The target is an aminoglycoside adenylyltransferase from Micromonospora.

Target sequence: MDELARRQVASIAEVVEVTGTAGMPVWLRGGWAMDFQLGAVTRPHLDVDWYCWRDDADRLAALLLARGWLPDPRMPVETQLDLVVGDVEVSFAYLGRDRAGRPTVGGGSWAGAPLPAGMLDAPSGRIGTLTVPTISVAAQIEFKQMYPV

Starting binder sequence: MADKILKIMKELVKDFPEIIDKMDDFTDEEWDEFRDFLKDRFFPDEDISDDDINKVALLIYLLFNGDN

Every structure and binding change here is computed rather than measured, with outcomes reflecting how a model scores each variant's interface.

## Mutant 1

What does A2->I + L62->Q do to the starting binder, our first parent?

Prediction: The mutant is inferior by the score, so neither edit is kept. In binder helix 1, A2 rests against target A138, and isoleucine also reaches target I141. In helix 4, Q62 keeps leucine's contact with target K144 and adds V149. The wider reach brings no benefit, perhaps because glutamine is a more polar partner for lysine's hydrocarbon stem.

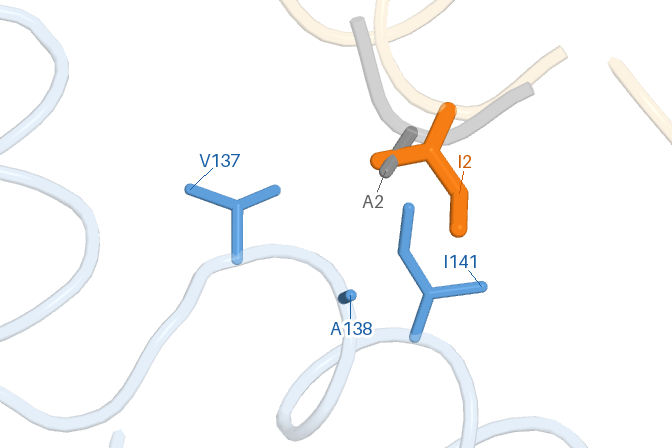
A2->I near target V137, A138 and I141, with the old side chain gray, the new one orange and target residues blue. Only one of the repeated predictions is pictured each time, with dashes for its possible hydrogen bonds; some don't hold up in repeat predictions, and the text doesn't count them.

## Mutant 2

How does the binder respond to I20->K + L63->W?

Prediction: The modelled interface deteriorates. Position 20, in helix 2, only grazes target T42 either way. W63 keeps leucine's contacts with target M34, Q140 and K144 and adds a backbone hydrogen bond to target R43. However, binder F64 loses its own bond to R43, and both it and binder V13 leave target L38. The bulky ring may displace its neighbours.

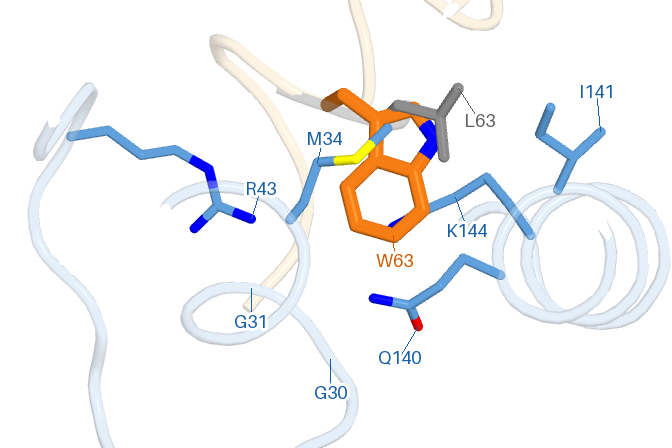
L63->W among target M34, R43, Q140, I141 and K144.

## Mutant 3

What happens with L6->A + D67->E?

Prediction: The pair is expected to hurt. Binder L6 sits against target V137, which the shorter alanine only brushes. In the binder's tail, E67 gains a backbone hydrogen bond to target K144, but this apparently cannot offset the lost hydrophobic packing.

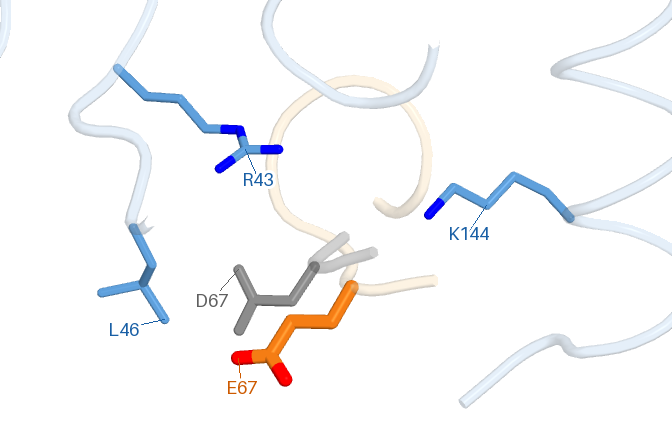
D67->E near target R43, L46 and K144.

## Mutant 4

How does L6->I + L62->F compare with the parent?

Prediction: It is predicted to bind worse. I6 holds on to target V137 and adds L38, while F62 stays on target K144 and adds V149. Both side chains remain hydrophobic and touch more of the target, so the contacts leave the decline unexplained.

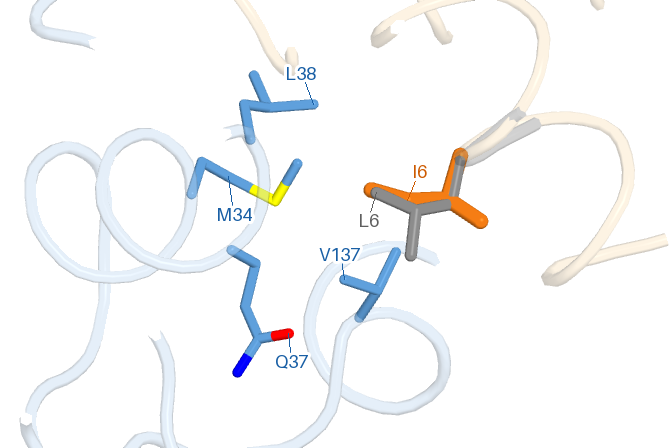
L6->I beside target M34, Q37, L38 and V137.

## Mutant 5

What follows from L6->V + L63->E?

Prediction: The modelled interface deteriorates sharply, and the binder can no longer be placed reliably. In the parent, L6 meets target V137 and L63 nestles among target M34, Q140 and K144. Valine is only a little smaller than leucine, so the likelier cause is the cost of burying glutamate's charge near M34.

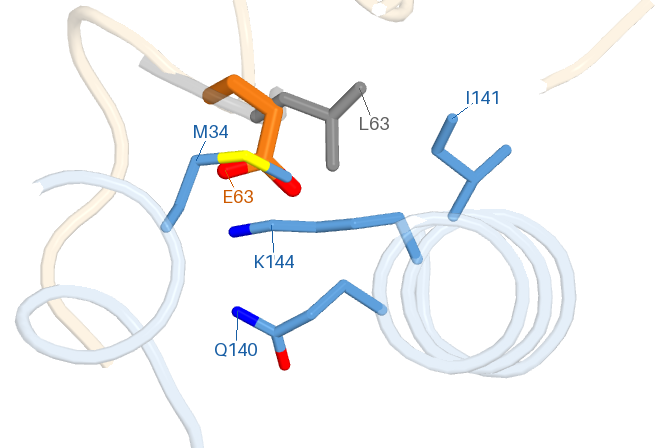
L63->E with target M34, Q140, I141 and K144.

## Mutant 6

Does K10->Q + L62->W change the outlook?

Prediction: These edits are predicted to impair binding. Binder K10 lies against target L38, probably using its long hydrocarbon stem, whereas glutamine only skims target Q37 and L38. W62 retains target K144 and reaches P148. Either looser packing at 10 or excess bulk at 62 could be responsible.

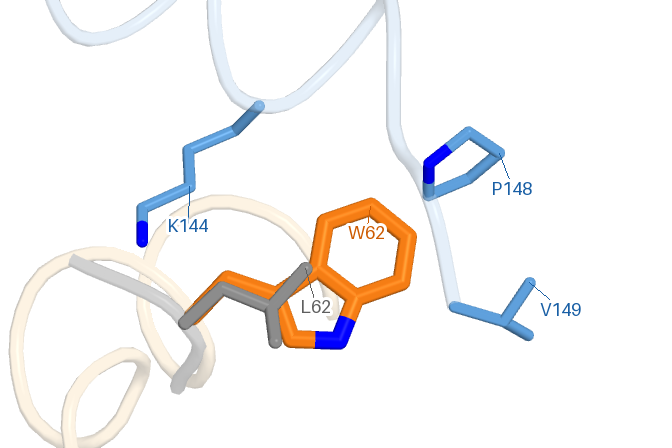
L62->W near target K144, P148 and V149.

## Mutant 7

What is the effect of I20->V + N65->K?

Prediction: The score is essentially unchanged, and the parent stays. V20 gives up a faint contact with target T42, and binder V13 leaves target L38. At the end of helix 4, N65 grazes target R43, and lysine grazes both T42 and R43. Trading such marginal contacts seems to matter little.

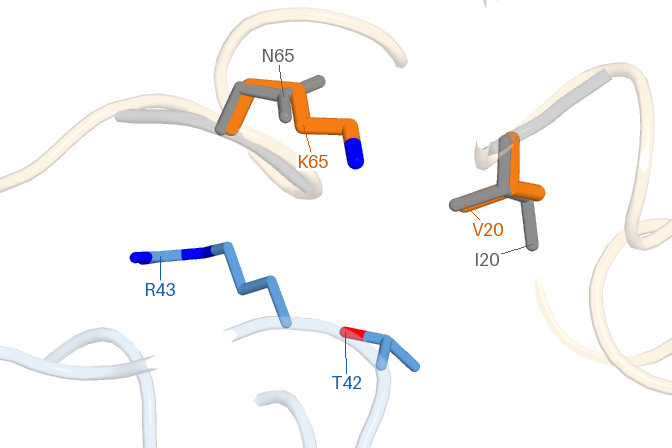
N65->K + I20->V near target T42 and R43.

## Mutant 8

How does I5->S + L63->F fare?

Prediction: It is far inferior by the score. Binder I5 covers target I141, which the small, polar serine hardly reaches. F63 keeps leucine's partners and adds target I141 and a backbone hydrogen bond to target R43. Meanwhile binder M9 loses target L38, binder L62 loses target K144, and binder F64 loses its bond to R43. Weaker packing at 5 and crowding at 63 may both contribute.

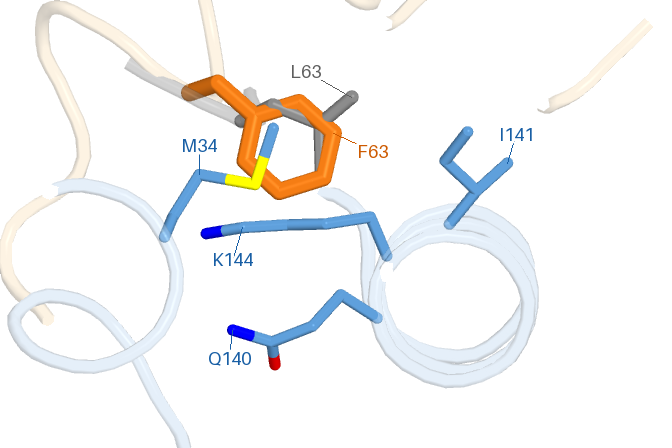
L63->F among target M34, Q140, I141 and K144.

## Mutant 9

What comes of I20->M + N68->K?

Prediction: The mutant is predicted to bind worse. M20 makes no lasting target contact. The binder's last residue, N68, lies against target G30, while lysine just brushes target D47 with no salt bridge. Helix 1 gains contacts with target V137, L38 and T42, although its V13 leaves L38. These mixed shifts point to no clear cause.

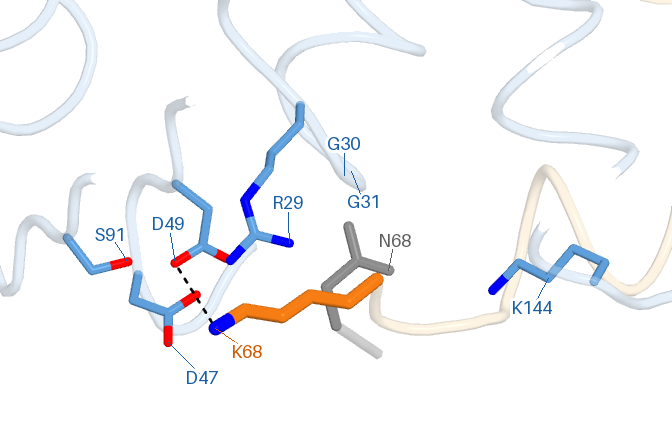
N68->K near target R29, G30, D47 and D49.

## Mutant 10

Where does M9->L + L63->N leave the interface?

Prediction: The modelled interface deteriorates. Binder M9 spans target M34 and L38, but leucine reaches only L38. N63 forms a backbone hydrogen bond to target R43 yet loses leucine's packing against target M34, Q140 and K144. Binder V13, L62 and F64 also shed contacts. Both edits withdraw from M34, suggesting that this methionine needs hydrophobic cover.

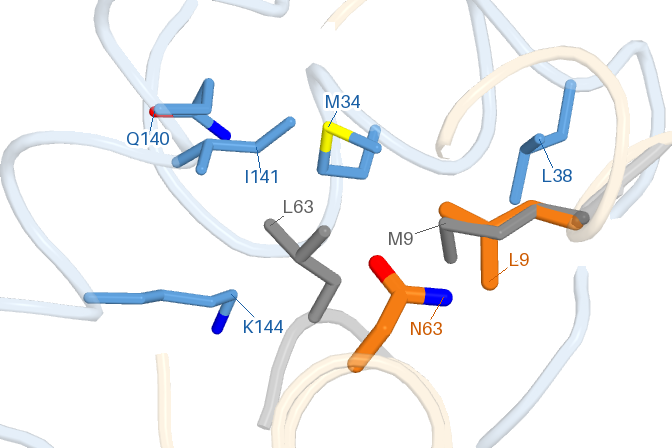
L63->N + M9->L around target M34, L38, Q140 and K144.

## Mutant 11

What does I20->V + L58->N do?

Prediction: This mutant is superior by the score and becomes the parent, carrying both edits forward. V20 again drops the faint contact with target T42, and binder V13 leaves target L38. Position 58, in helix 4, has no stable target contact as leucine or asparagine, so the contacts do not explain the gain. I20->V was part of neutral mutant 7, which hints at an indirect effect of N58 without isolating it.

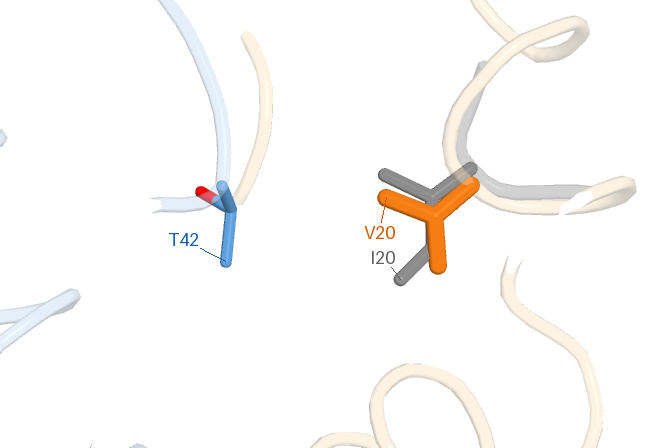
I20->V near target T42.

## Mutant 12

How does L6->V + L59->I measure up against the new parent?

Prediction: The modelled interface holds about steady, and neither edit is adopted. In this parent, L6 meets target Q37 and V137, and valine keeps V137. In helix 4, I59 lies against target I141 just as leucine does. These modest aliphatic swaps seem tolerated, which strengthens the suspicion that L63->E drove the decline in mutant 5.

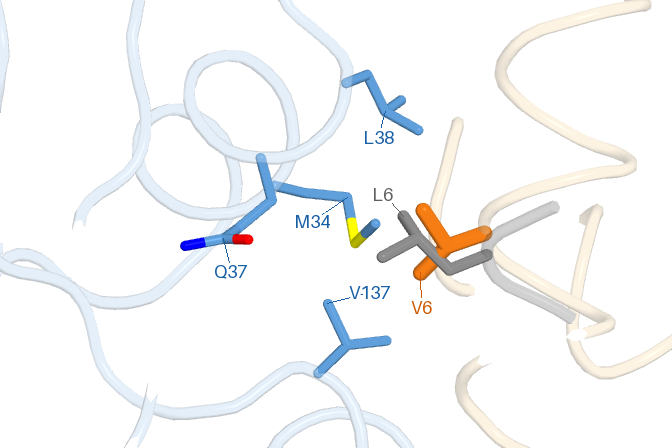
L6->V beside target M34, Q37, L38 and V137.

## Mutant 13

What happens with M1->L + I5->R?

Prediction: The pair is expected to hurt severely, and no trustworthy bound arrangement emerges. Binder M1 has no consistent target contact to lose, whereas I5 sits against target I141. A long, charged arginine is a poor match for that hydrophobic surface, making it the likelier cause.

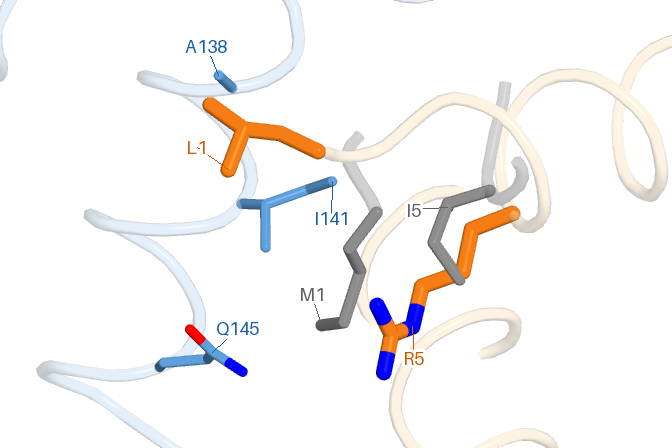
I5->R + M1->L with target A138, I141 and Q145.

## Mutant 14

How does the binder take F64->I + N68->R?

Prediction: It is predicted to bind much worse. Binder F64 lies across target L38 and T42. Isoleucine preserves the backbone hydrogen bond to target R43 but loses that packing, although binder V13 returns to L38. Position 68 merely trades a light touch on target K144 for one on L46, so the missing aromatic ring is the more plausible explanation.

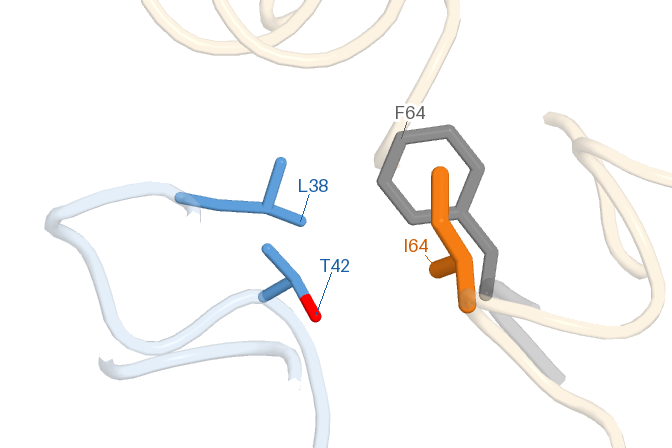
F64->I beside target L38 and T42.

## Mutant 15

What is the effect of L63->I + F64->L?

Prediction: The modelled interface deteriorates badly. L63 in this parent meets target M34, Q140 and I141, but isoleucine keeps only M34. L64 retains the backbone bond to target R43 while losing target L38 and T42. Binder M9 and L62 lose contacts too, despite gains at binder V13 and G66. Both replacements are hydrophobic, so shape and reach appear to matter here.

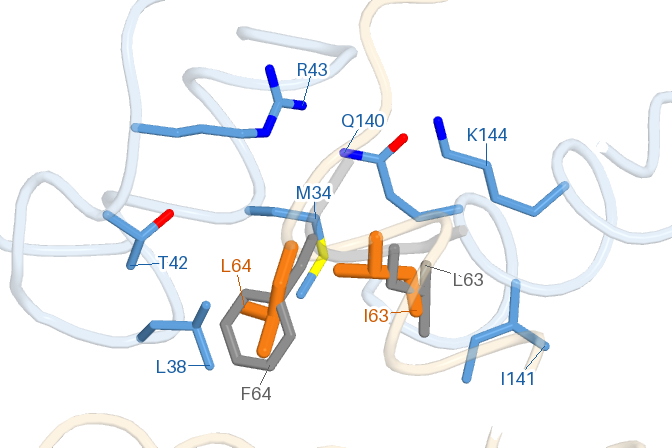
L63->I + F64->L among target M34, L38, T42, R43, Q140 and I141.

## Mutant 16

What results from L6->M + L59->F?

Prediction: The mutant is far inferior by the score. M6 adds target L38 to leucine's contacts, and F59 extends beyond target I141 to K144 and Q145. Binder V13 and L63 gain contacts as well, but binder F64 comes off target L38. Since isoleucine is tolerated at 59, the larger ring may wedge the helices out of place, though M6 could share responsibility.

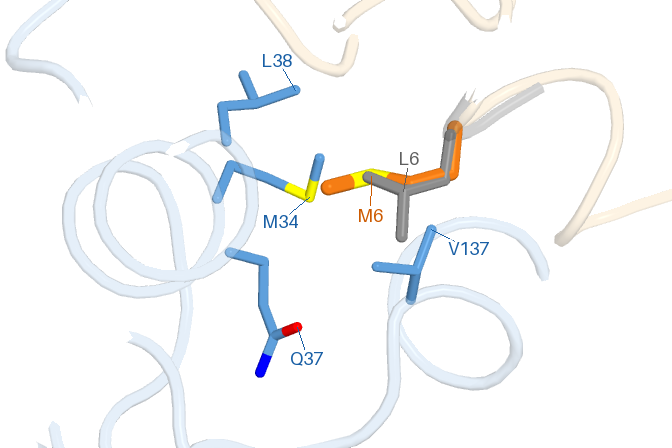
L6->M beside target M34, Q37, L38 and V137.

## Mutant 17

How does N65->Y + G66->D fare?

Prediction: These edits are predicted to improve binding, and both pass into the new parent. Where N65 only grazes target R43, tyrosine settles against it, a favorable pairing of aromatic ring and arginine. In the adjoining loop, D66 keeps glycine's backbone hydrogen bond to target K144 and adds packing and a salt bridge. Both edits suit these positively charged residues, and their shares of the gain cannot be separated.

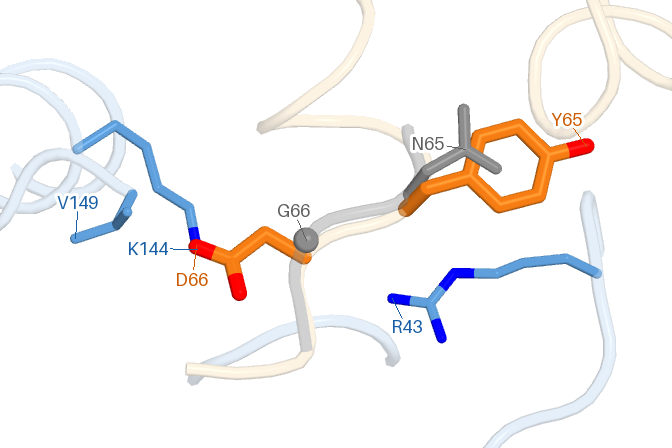
G66->D + N65->Y near target R43, K144 and V149.

## Mutant 18

What does D40->E + P44->G do?

Prediction: The score hardly moves, so the parent is retained. Binder position 40 is in helix 3 and position 44 is in a loop, and neither maintains contact with the target before or after. That likely explains the indifference to a longer acid and a more flexible backbone.

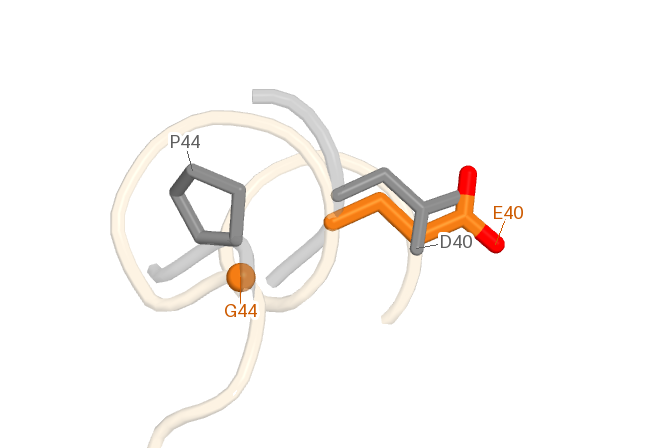
D40->E + P44->G, with no target residue close enough to be drawn.

## Mutant 19

What follows from Y65->F + D66->G?

Prediction: The pair is predicted to impair binding and is not kept. F65 still lies against target R43, but G66 loses the salt bridge, hydrogen bond and packing with target K144. Binder D67 also loses the salt bridge it makes to target R43 in the parent. With the ring contact preserved, the lost charge pairs are the likelier cause, although tyrosine's hydroxyl may matter too.

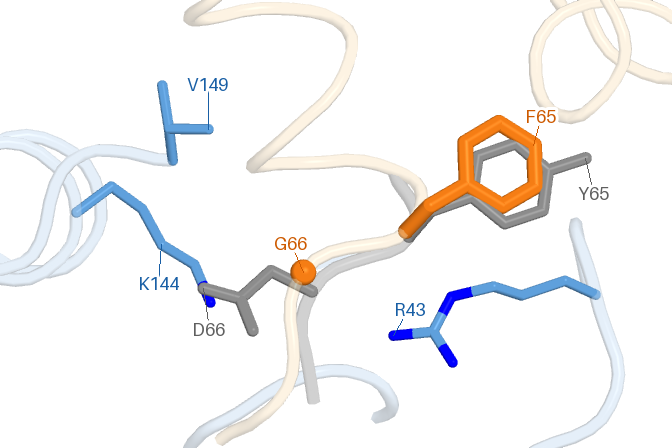
D66->G + Y65->F near target R43, K144 and V149.

## What this target wants

The best design is mutant 17, which carries I20->V + L58->N + N65->Y + G66->D. It has a confidently modelled interface and is predicted to bind far better than the starting binder.

Final binder sequence: MADKILKIMKELVKDFPEIVDKMDDFTDEEWDEFRDFLKDRFFPDEDISDDDINKVANLIYLLFYDDN

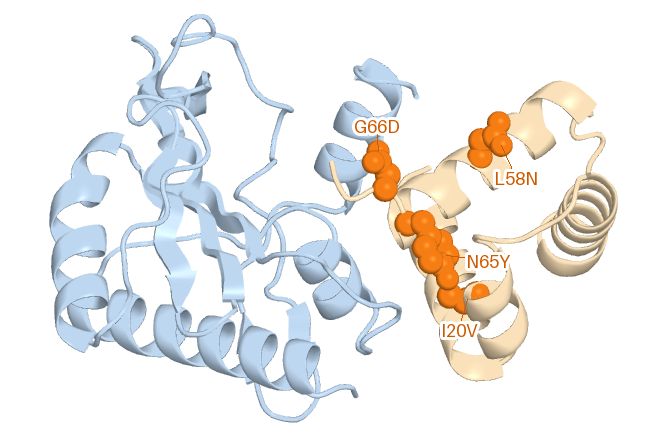
The whole final complex, with the target pale blue, the binder pale orange and side chains that differ from the start as orange spheres.

Because the edits come in pairs, preferences at individual positions are inferences. The predictions favor close hydrophobic packing from binder helices 1 and 4 over target M34, L38, V137 and I141. In helix 1, that means a small A2 against target A138, I5 on I141, leucine or valine at 6 on V137, M9 across M34 and L38, and K10 along L38. In helix 4, they favor leucine or isoleucine at 59 on target I141, L62 against K144, L63 among M34, Q140 and I141, and an aromatic F64 over L38 and T42.

Around target R43 and K144, the predictions favor aromatic and acidic partners. Binder Y65 lies against R43, D66 pairs with K144, and D67 pairs with R43, which also forms a hydrogen bond with the backbone of binder F64.

They disfavor polar or charged side chains at binder positions 5 and 63, aliphatic replacements for F64, and large rings at 59, 62 and 63. Every mutant that replaces L63 is inferior by the score, and touching more target residues often accompanies worse predicted binding, so a close fit appears more valuable than added bulk.